The target is a polyketide cyclase from Actinomycetota. Its site is a largely hydrophobic patch where a strand and the loop after it meet neighbouring helices, with acidic side chains around the rim.

Target sequence: MSNDNSITVQREIPASAKEIFDVLSNPHRHTDLDGSGFMRGLHHGDRLERVGQKFTMNMTGDHMGGEYQTDNFVSAFDHDKMIGWKTAPAGAEPPGWEWLWELQPDGSGSTQVSLTYDWSKVTDPDLLAKIKFPPGQQVRPGAEPRPAGRGGERQLT

Starting nanobody (VHH): EVQLVESGGRLVRTGGSLRLSCAASGYTSGLYIMGWFRQAPGKEREVVAAINSSSDSTWYADSVKGRFTISRDNAKNTVYLQMNSLKPEDTAVYYCARIGIFGFLLGGRDPGFYWGQGTQVTVSS

A model of the two together, with the target as the first chain:
């Protein structure tokens, strides 16, 4: 049995670290992060600029019986390089889940992006049993591309 | 509403070249990636090339590096895939896609992830 306490997804993205960080540090843009459709948008929070900030996201999902909210507490911040937060059900103490984004420019206008989901600090045995590790439930469900709409005779200018 | 129309797929011989085009319309501003995916019968879709919506930054799958080139013409809202040195294993339906940068990383469902109807490329020996 693996004893992994985290999972990391990595890919080279054809975007600058600044472009990516501008999205990550702006919770209004976090629907761009969500492949599942569970995220409805920001409830409260400003642009993230330092450790200790809190933002609350409106969420929806049948797994939670409809609408719910999460609180997110910034736990790591290094401008254009790194940002992370702990997530909890709104009003609850963070149970130990952490998300960490790391950005490494490659000098070509592209960036090596890593996302780490870390549960090494989760100690509640009921929560550990309920939230399956390894990481399928920690990573949003895979995206299916949407078919583009049909255009008649459209001008592309 | 985003609209993507691929064209240019056809039958070509091994070693041949082909250029695919993707006409895009109906999108709004924002950070996204235009990409080409392909799906061979019985296989999962895979991304083969991608280009930033506002810069010339590109990404290529290892299987096509050095043979395929993605480019864009923003004035025409068109993305191209130049395919050289084609091999039978390149046979697939090729799809143009608009992808949020995090859909590109995570593979999750992405409200901004759209794709066209596809164009068939067949590479014969």
């Amino acid at each position: 049995m693996s004893n992994d306490n985290s999972i990391t997804v990595q890919r080279e993205i054809p975007a600058s670290a600044k472009e990516i960080f501008d999205v990550l540090s702006n919770p209004h843009r976090h629907t761009d992060l969500d492949g599942s459709g569970f995220m409805r948008g920001l409830h409260h929070g400003d642009r993230l600029e330092r450790v200790g900030q809190k933002f609350t996201m409106n969420m929806t999902g049948d797994h939670m019986g409809g609408e719910y909210q999460t609180d997110n507490f910034v736990s790591a911040f290094d401008h254009d390089k790194m940002i992370g937060w702990k997530t909890a059900p709104a009003g609850a103490e963070p149970p130990g889940w952490e998300w960490l984004w790391e950005l490494q420019p490659d000098g070509s206008g592209s960036t090596q992006v890593s996302l780490t989901y870390d549960w090494s600090k989760v100690t509640d045995p009921d929560l550990l049993a309920k939230i399956k590790f390894p990481p399928g439930q920690q990573v949003r469900p895979g995206a299916e591309p949407r078919p583009a709409g049909r255009g008649g005779e459209r001008q592309l200018t | 509403e985003v609209q993507l129309v691929e064209s240019g797929g056809r039958l070509v011989r091994t070693g041949g070249s082909l250029r695919l085009s993707c006409a895009a319309s109906g999108y709004t501003s924002g950070l996204y990636i235009m990409g080409w995916f392909r799906q061979a019968p019985g296989k999962e879709r895979e991304v083969v090339a991608a280009i930033n919506s506002s810069s010339d930054s590109t990404w290529y799958a290892d299987s096509v590096k050095g043979r395929f080139t993605i480019s864009r013409d923003n004035a025409k809202n068109t993305v191209y895939l130049q395919m050289n040195s084609l091999k039978p294993e390149d046979t697939a339906v090729y799809y143009c896609a608009r992808i949020g940068i995090f859909g590109f990383l995570l593979g999750g469902r992405d409200p901004g992830f759209y794709w066209g109807q596809g164009t068939q490329v067949t590479v014969s020996s």

All structures and effects on binding described here come from computational prediction, not laboratory measurement. Residues are numbered sequentially along each chain, without an antibody scheme.

At the start, the binder's CDR3 lays Ile101, Phe102, Phe104 and Leu105 across target residues including Val9, Ile13, Ile20 and Leu33. CDR1 and CDR2 gather around target Pro14 and Glu19, while the framework and the end of CDR3 meet the target's tail.

Round 1 puts phenylalanine in place of Ala50 in CDR2. The prediction is that this greatly weakens binding, so the starting design remains the current lead. Alanine only grazes target Pro14, and the variant cannot be placed on the target with confidence. There may be too little room here for a ring.

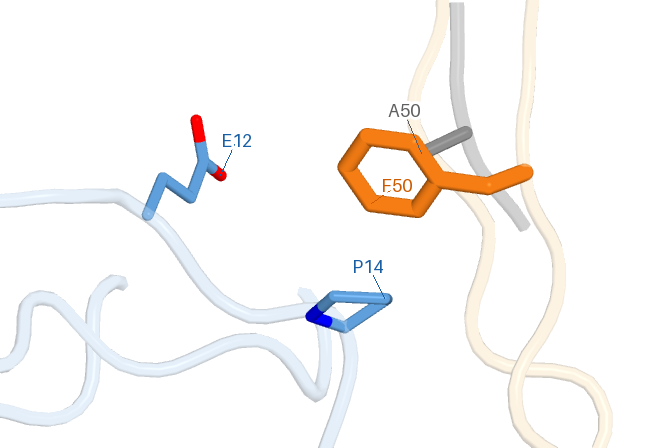
Phenylalanine in place of binder Ala50, with the old side chain gray, the new one orange, and target residues Glu12 and Pro14 blue. Dashes in these pictures mark polar contacts in a single prediction; a bond that most other predictions lack is treated as absent in the text.

Round 2 tries tryptophan in place of Phe104 in CDR3. The mutation is predicted to leave affinity about the same, and it is not kept. Both rings rest against target Arg11, Ile13 and Pro14, with a backbone hydrogen bond to Arg11. Tryptophan adds a hydrogen bond to the backbone of target Glu12, but the binder shifts and its Phe113 loses a backbone bond to target Arg146. Gain and loss may cancel.

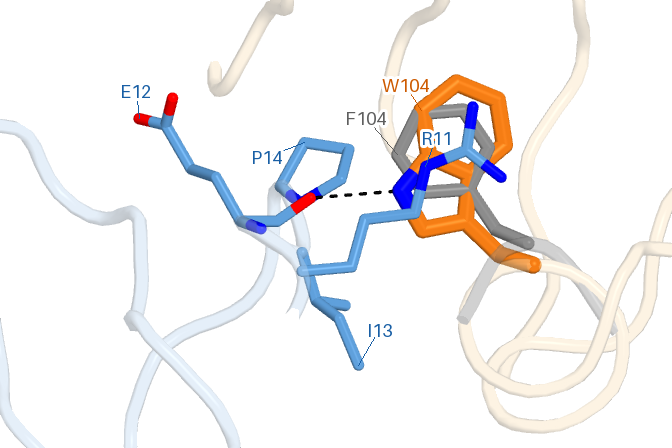
Tryptophan in place of binder Phe104, beside target Arg11, Glu12, Ile13 and Pro14.

Round 3 puts tryptophan in place of Ile101 in CDR3. The expected effect on affinity is detrimental, and isoleucine stays. It sits against target Ile13 and Ile20, whereas the tryptophan variant has no reliable bound arrangement. Excess bulk is a plausible cause.

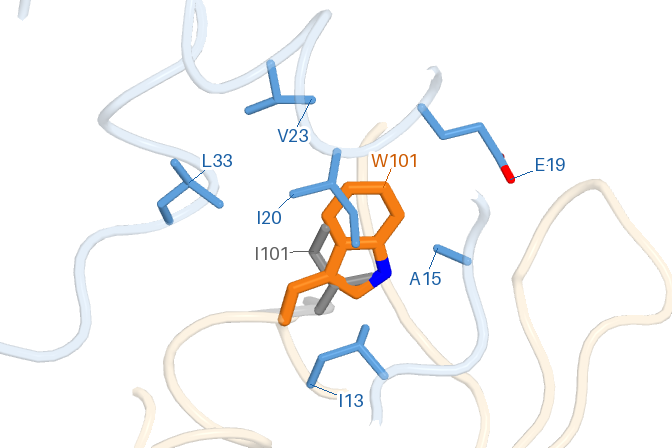
Tryptophan in place of binder Ile101, among target Ile13, Ile20, Val23 and Leu33.

Round 4 introduces lysine in place of Leu31 in CDR1. I expect this to weaken binding, so the current lead stands. Leucine lies against target Glu19, and lysine keeps that contact while adding a salt bridge. The binder moves, however: despite some new packing elsewhere, its Phe104 and Leu105 lose packing against target Arg11 and Gln10 respectively, and its Phe113 loses the backbone bond. A charge pair at the rim may not repay that disturbance.

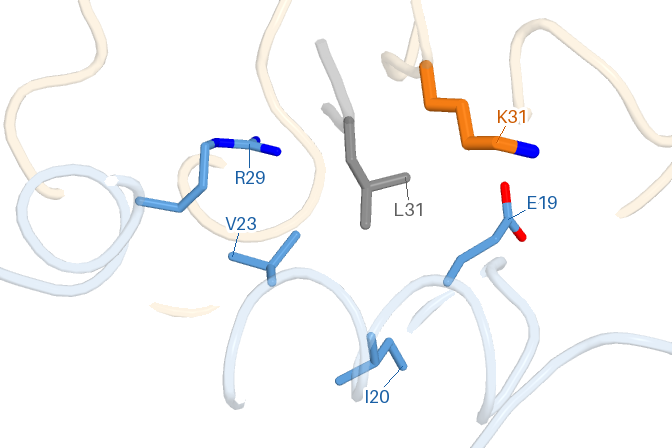
Lysine in place of binder Leu31, near target Glu19, Ile20, Val23 and Arg29.

Round 5 tries arginine in place of the same Leu31. The mutation compromises predicted affinity and is dropped. Arginine could in principle pair with target Glu19, which leucine rests against, but no dependable model of the complex emerges. As with lysine, a complementary charge seems a poor substitute for the hydrophobic side chain.

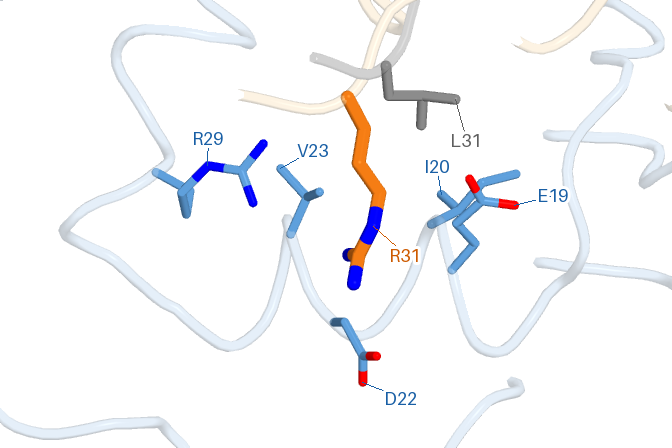
Arginine in place of binder Leu31, near target Glu19, Asp22 and Arg29.

Round 6 combines isoleucine in place of Ser54 in CDR2 with methionine in place of Ile99 in CDR3. The computed effect on affinity is beneficial, and both enter the current lead. Position 54 trades a hydrogen bond to target Glu19 for a glancing touch, and position 99 has no consistent target contact before or after. Binder Val2 also loses its backbone bond to target Gly149. These contacts do not explain the gain, and neither mutation can be credited alone.

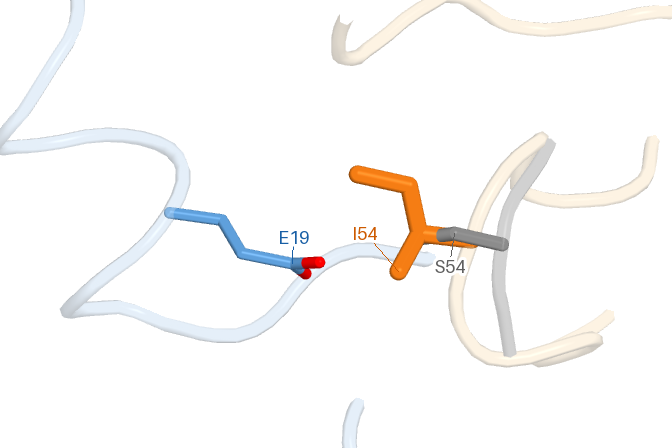
Isoleucine in place of binder Ser54, beside target Glu19.

Round 7 puts glutamate in place of Leu105 and phenylalanine in place of Arg109, both in CDR3. The prediction is for much weaker binding, and neither is retained. In the current lead, Leu105 nestles among target Val9, Arg11, Ile13, Trp101 and Leu115, while Arg109 only brushes the tail. The variant's placement is uncertain. Forcing a carboxylate into mostly nonpolar surroundings is the likelier problem, although the mutations are not tested separately.

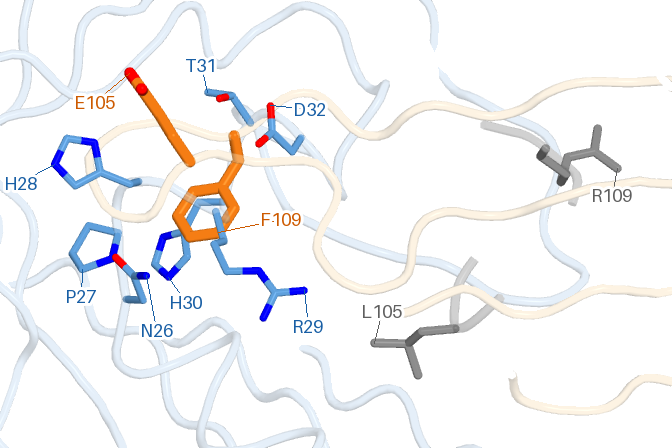
Glutamate in place of binder Leu105 and phenylalanine in place of Arg109, overlaid on the earlier design's pose, with target Asn26 through Asp32.

Round 8 introduces threonine in place of Phe113 in CDR3. The mutation boosts modelled affinity and joins the current lead. By this stage the phenylalanine has no persistent target contact, and threonine only skims target Arg146 and Gly149. Elsewhere, binder Phe102 gains a backbone-to-backbone hydrogen bond with target Leu33 and binder Pro111 settles against target Ser36, while binder Ser57 loses its bond to target Gly109. The benefit may be indirect, through the way CDR3 sits.

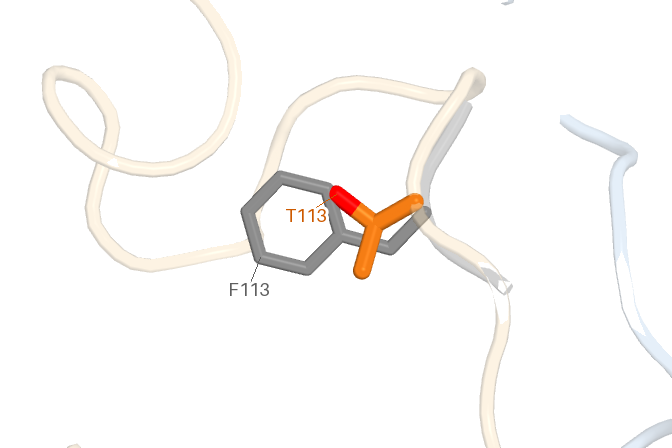
Threonine in place of binder Phe113, with the old binder overlaid on the new pose and no target residue near enough to draw.

Round 9 tries phenylalanine in place of Ser57 in CDR2. No real effect on affinity is expected, so serine stays. The ring keeps serine's contact with target Pro14 and also reaches target Ala15 and Gly109 as the binder shifts. Extra coverage of these loops apparently adds little.

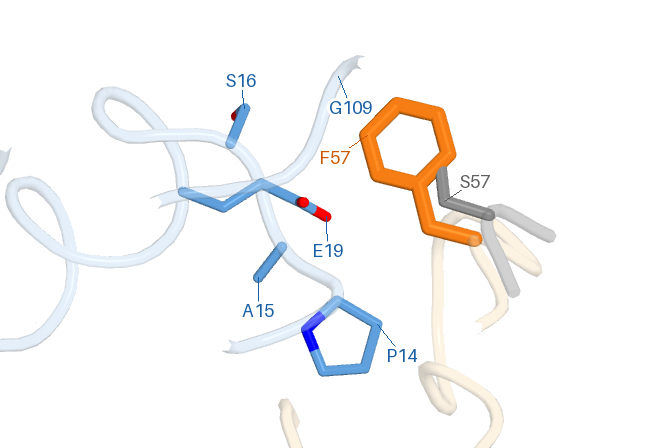
Phenylalanine in place of binder Ser57, beside target Pro14, Ala15 and Gly109.

Round 10 pairs serine in place of Gly108 with valine in place of Tyr114, both in CDR3. I expect the pair to weaken binding, and it is set aside. Position 108 makes no lasting target contact either way, but valine gives up tyrosine's packing against target Gly149. The binder moves, taking its Leu106 off target Val9 and its Pro111 off target Ser36. Either mutation could be responsible.

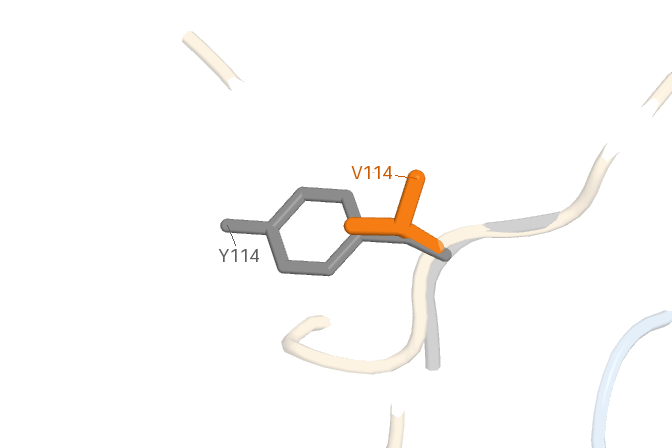
Valine in place of binder Tyr114, with the old binder overlaid on the new pose and no target residue within drawing range.

Round 11 puts aspartate in place of both Leu106 and Arg109 in CDR3. The double mutation lowers predicted affinity and is not kept. Leucine's contact with target Val9 disappears, and arginine's packing against target Pro141 gives way to a faint touch on target Arg146. In the shifted complex, binder Phe102 moves toward target Ile13 and Ile20, and both it and Phe104 lose their backbone hydrogen bonds. Added acid may unsettle this largely hydrophobic loop.

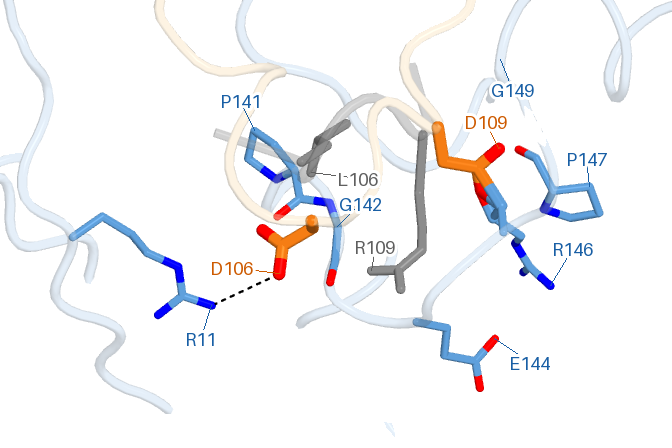
Aspartate in place of binder Leu106 and Arg109, with the old binder overlaid on the new pose, near target Arg11, Pro141 and Arg146.

Round 12 tries threonine in place of binder Ile101. The modelled effect on affinity is severely detrimental, and the current lead holds. Isoleucine rests on target Ile20, whereas threonine meets target Ile13 in an altered pose. Binder Phe102 loses its backbone bond to target Leu33, and binder Leu105 leaves target Ile13. Threonine is branched like isoleucine but smaller and polar, which suggests that this position needs enough nonpolar surface.

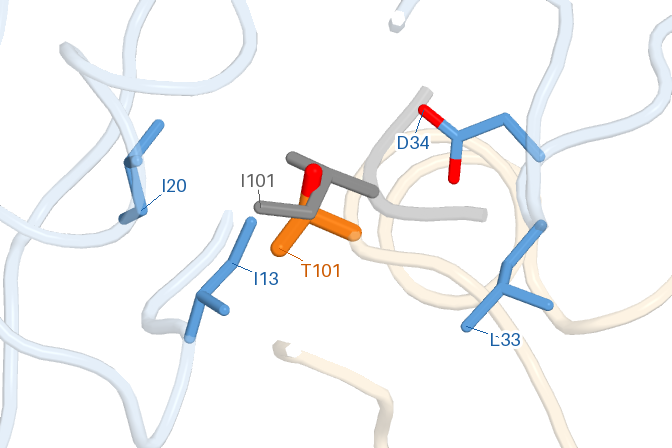
Threonine in place of binder Ile101, among target Ile13, Ile20, Leu33 and Asp34.

Round 13 introduces phenylalanine in place of binder Gly108. The prediction is that binding weakens sharply, so glycine remains. Neither residue holds a contact with the target, yet the binder moves. Its Asn52 gains packing against target Pro14, but its Phe102 loses the bond to target Leu33 and contact with Leu115, and its Leu105 leaves target Gln10. Glycine may permit a loop shape that side chains disturb, which would also fit round 10.

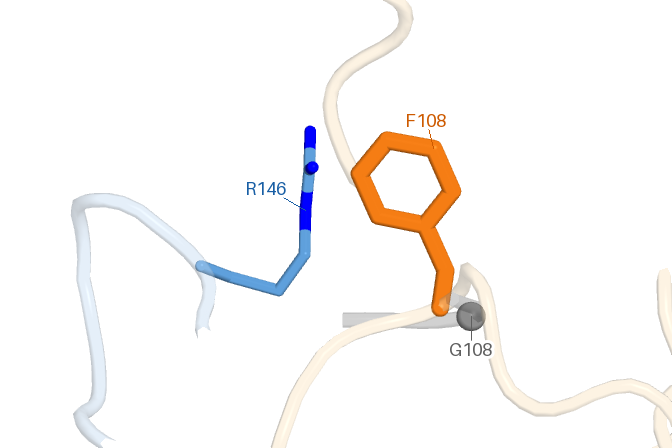
Phenylalanine in place of binder Gly108, with the old binder overlaid on the new pose, near target Arg146.

Round 14 puts tyrosine in place of Gly112 in CDR3. The mutation is computed to compromise affinity and is dropped. Glycine lightly brushes target Gly35 and Ser36, while tyrosine lies against target Thr31. The accompanying shift separates binder Asp110 from the like-charged target Asp34, but also pulls binder Pro111 off target Ser36. Displacing the loop seems to cost more than the ring contributes.

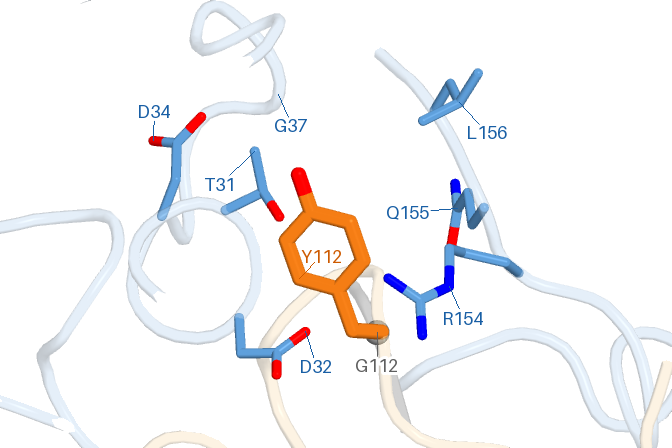
Tyrosine in place of binder Gly112, with the old binder overlaid on the new pose, near target Thr31, Asp32 and Asp34.

Round 15 tries tyrosine in place of binder Ile101. The predicted effect on affinity is unfavorable, and isoleucine is retained. Tyrosine extends the contact with target Ile20 to Ile13, Ala15 and Val23. However, binder Asn52 loses its hydrogen bond to target Glu19, and binder Leu105 loses target Ile13. Taken with tryptophan and threonine, this points to a space suited to a medium aliphatic side chain.

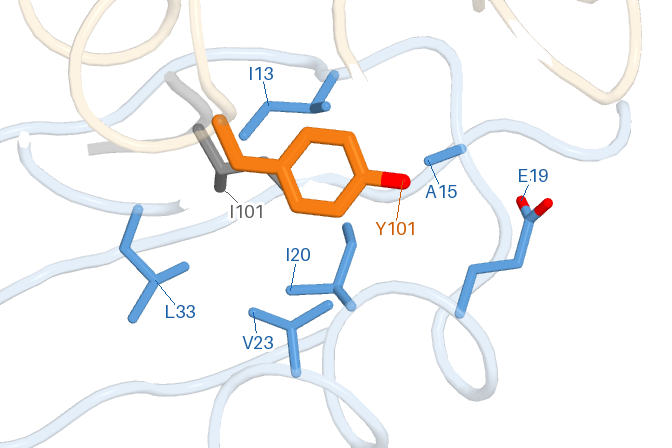
Tyrosine in place of binder Ile101, among target Ile13, Ala15, Ile20 and Val23.

Round 16 combines threonine in place of Ile54 with aspartate in place of Ser57, both in CDR2. I expect binding to stay essentially unchanged, and the current lead keeps its residues. Threonine forms a hydrogen bond to target Glu19, which isoleucine hardly reaches, and aspartate adds target Gly109 to the existing Pro14 contact. These positions may be tolerant, or the mutations may offset each other.

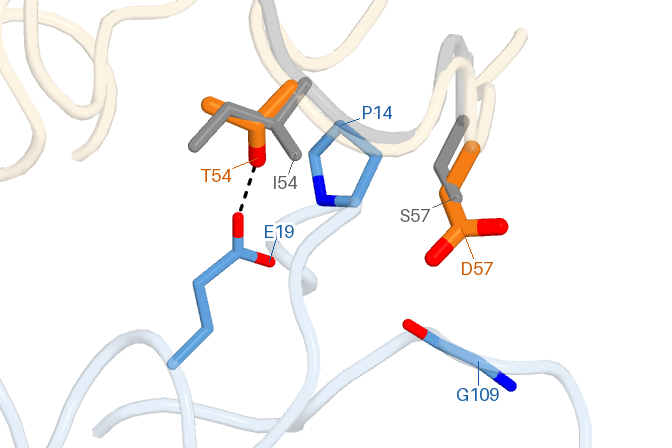
Threonine in place of binder Ile54 and aspartate in place of Ser57, beside target Pro14, Glu19 and Gly109.

Round 17 introduces threonine in place of binder Leu31. The mutation greatly reduces predicted affinity, so leucine stays. Packing against target Glu19 becomes a hydrogen bond, and the binder repositions. Its Ser57 and Ile101 gain contacts, but its Phe102 loses the backbone bond to target Leu33, and its Leu105 loses target Gln10 and Leu115. Every polar replacement tried here fares worse, so leucine may help seat the neighbouring CDR3.

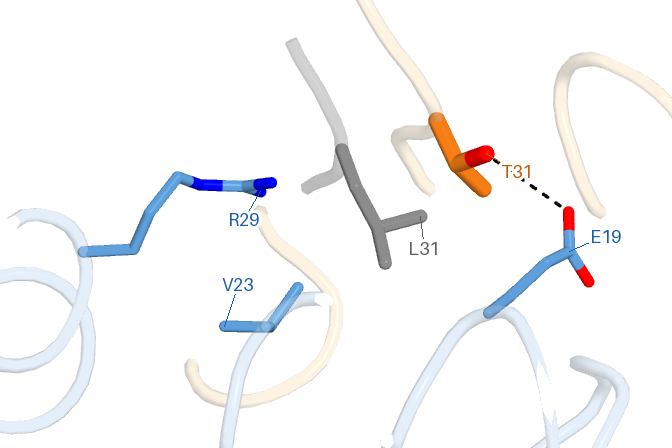
Threonine in place of binder Leu31, near target Glu19, Val23 and Arg29.

Round 18 puts leucine in place of Phe102 in CDR3. The expected effect on affinity is beneficial, and the variant becomes the current lead. Phenylalanine contacts target Leu33, Asp34 and Leu115, with a backbone bond to Leu33. Leucine, in a shifted pose, keeps only the packing against Asp34. The contacts do not account for the gain, though a smaller side chain might let the loop settle more comfortably.

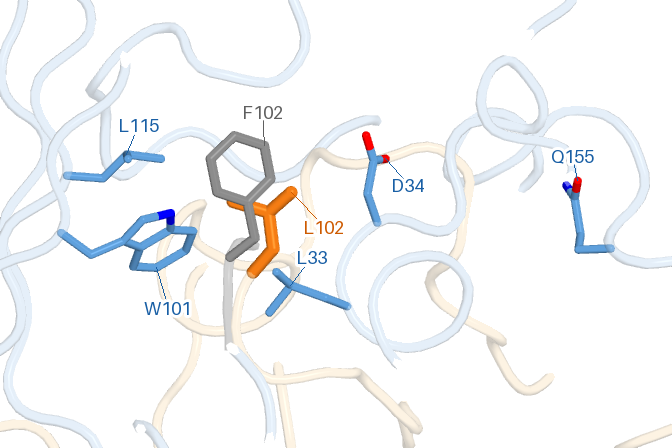
Leucine in place of binder Phe102, among target Leu33, Asp34, Trp101 and Leu115.

The best design overall carries isoleucine in place of Ser54, methionine in place of Ile99, leucine in place of Phe102 and threonine in place of Phe113. It is predicted to bind far better than the starting design, and its interface is modelled with confidence.

Final sequence: EVQLVESGGRLVRTGGSLRLSCAASGYTSGLYIMGWFRQAPGKEREVVAAINSISDSTWYADSVKGRFTISRDNAKNTVYLQMNSLKPEDTAVYYCARMGILGFLLGGRDPGTYWGQGTQVTVSS

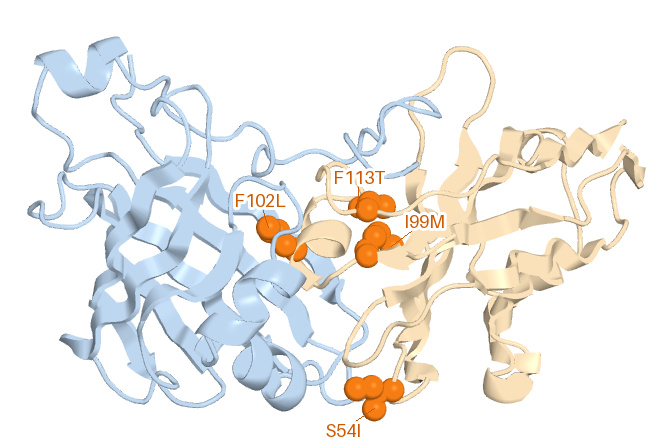
The whole final complex, with the target pale blue, the binder pale orange and the side chains that differ from the start as orange spheres.

Against this target, the predictions favor a hydrophobic CDR3 laid along the strand that leads to target Pro14. Binder Phe104 covers target Arg11, Ile13 and Pro14, and tryptophan serves about equally there. Binder Leu105 reaches target Val9, Ile13, Trp101, Val113 and Leu115, and both binder positions make backbone hydrogen bonds to target Arg11. Isoleucine is preferred at binder position 101, against target Ile20 and Leu33, and leucine over phenylalanine at 102. Binder Leu106, Arg109 and Pro111 extend the footprint, while threonine is favored over phenylalanine at 113.

Beside that core, binder Ile33, Ser57 and Trp59 surround target Pro14, and binder Asn52 bonds to the Pro14 backbone and target Glu19. Of these binder residues only Ser57 is varied, and it appears tolerant. Binder Ile54 and Met99 are supported only as a pair.

The predictions also favor keeping leucine at binder position 31, alanine at 50 and glycine at 108 and 112, however little they touch the target. They disfavor polar residues at 31, rings at 50, 101, 108 and 112, threonine at 101, and probably acids at 105 and 106, which are tried only alongside other mutations. A new salt bridge or hydrogen bond to target Glu19 brings no predicted gain in any variant that makes one, so the fit of CDR3 on the hydrophobic patch deserves priority.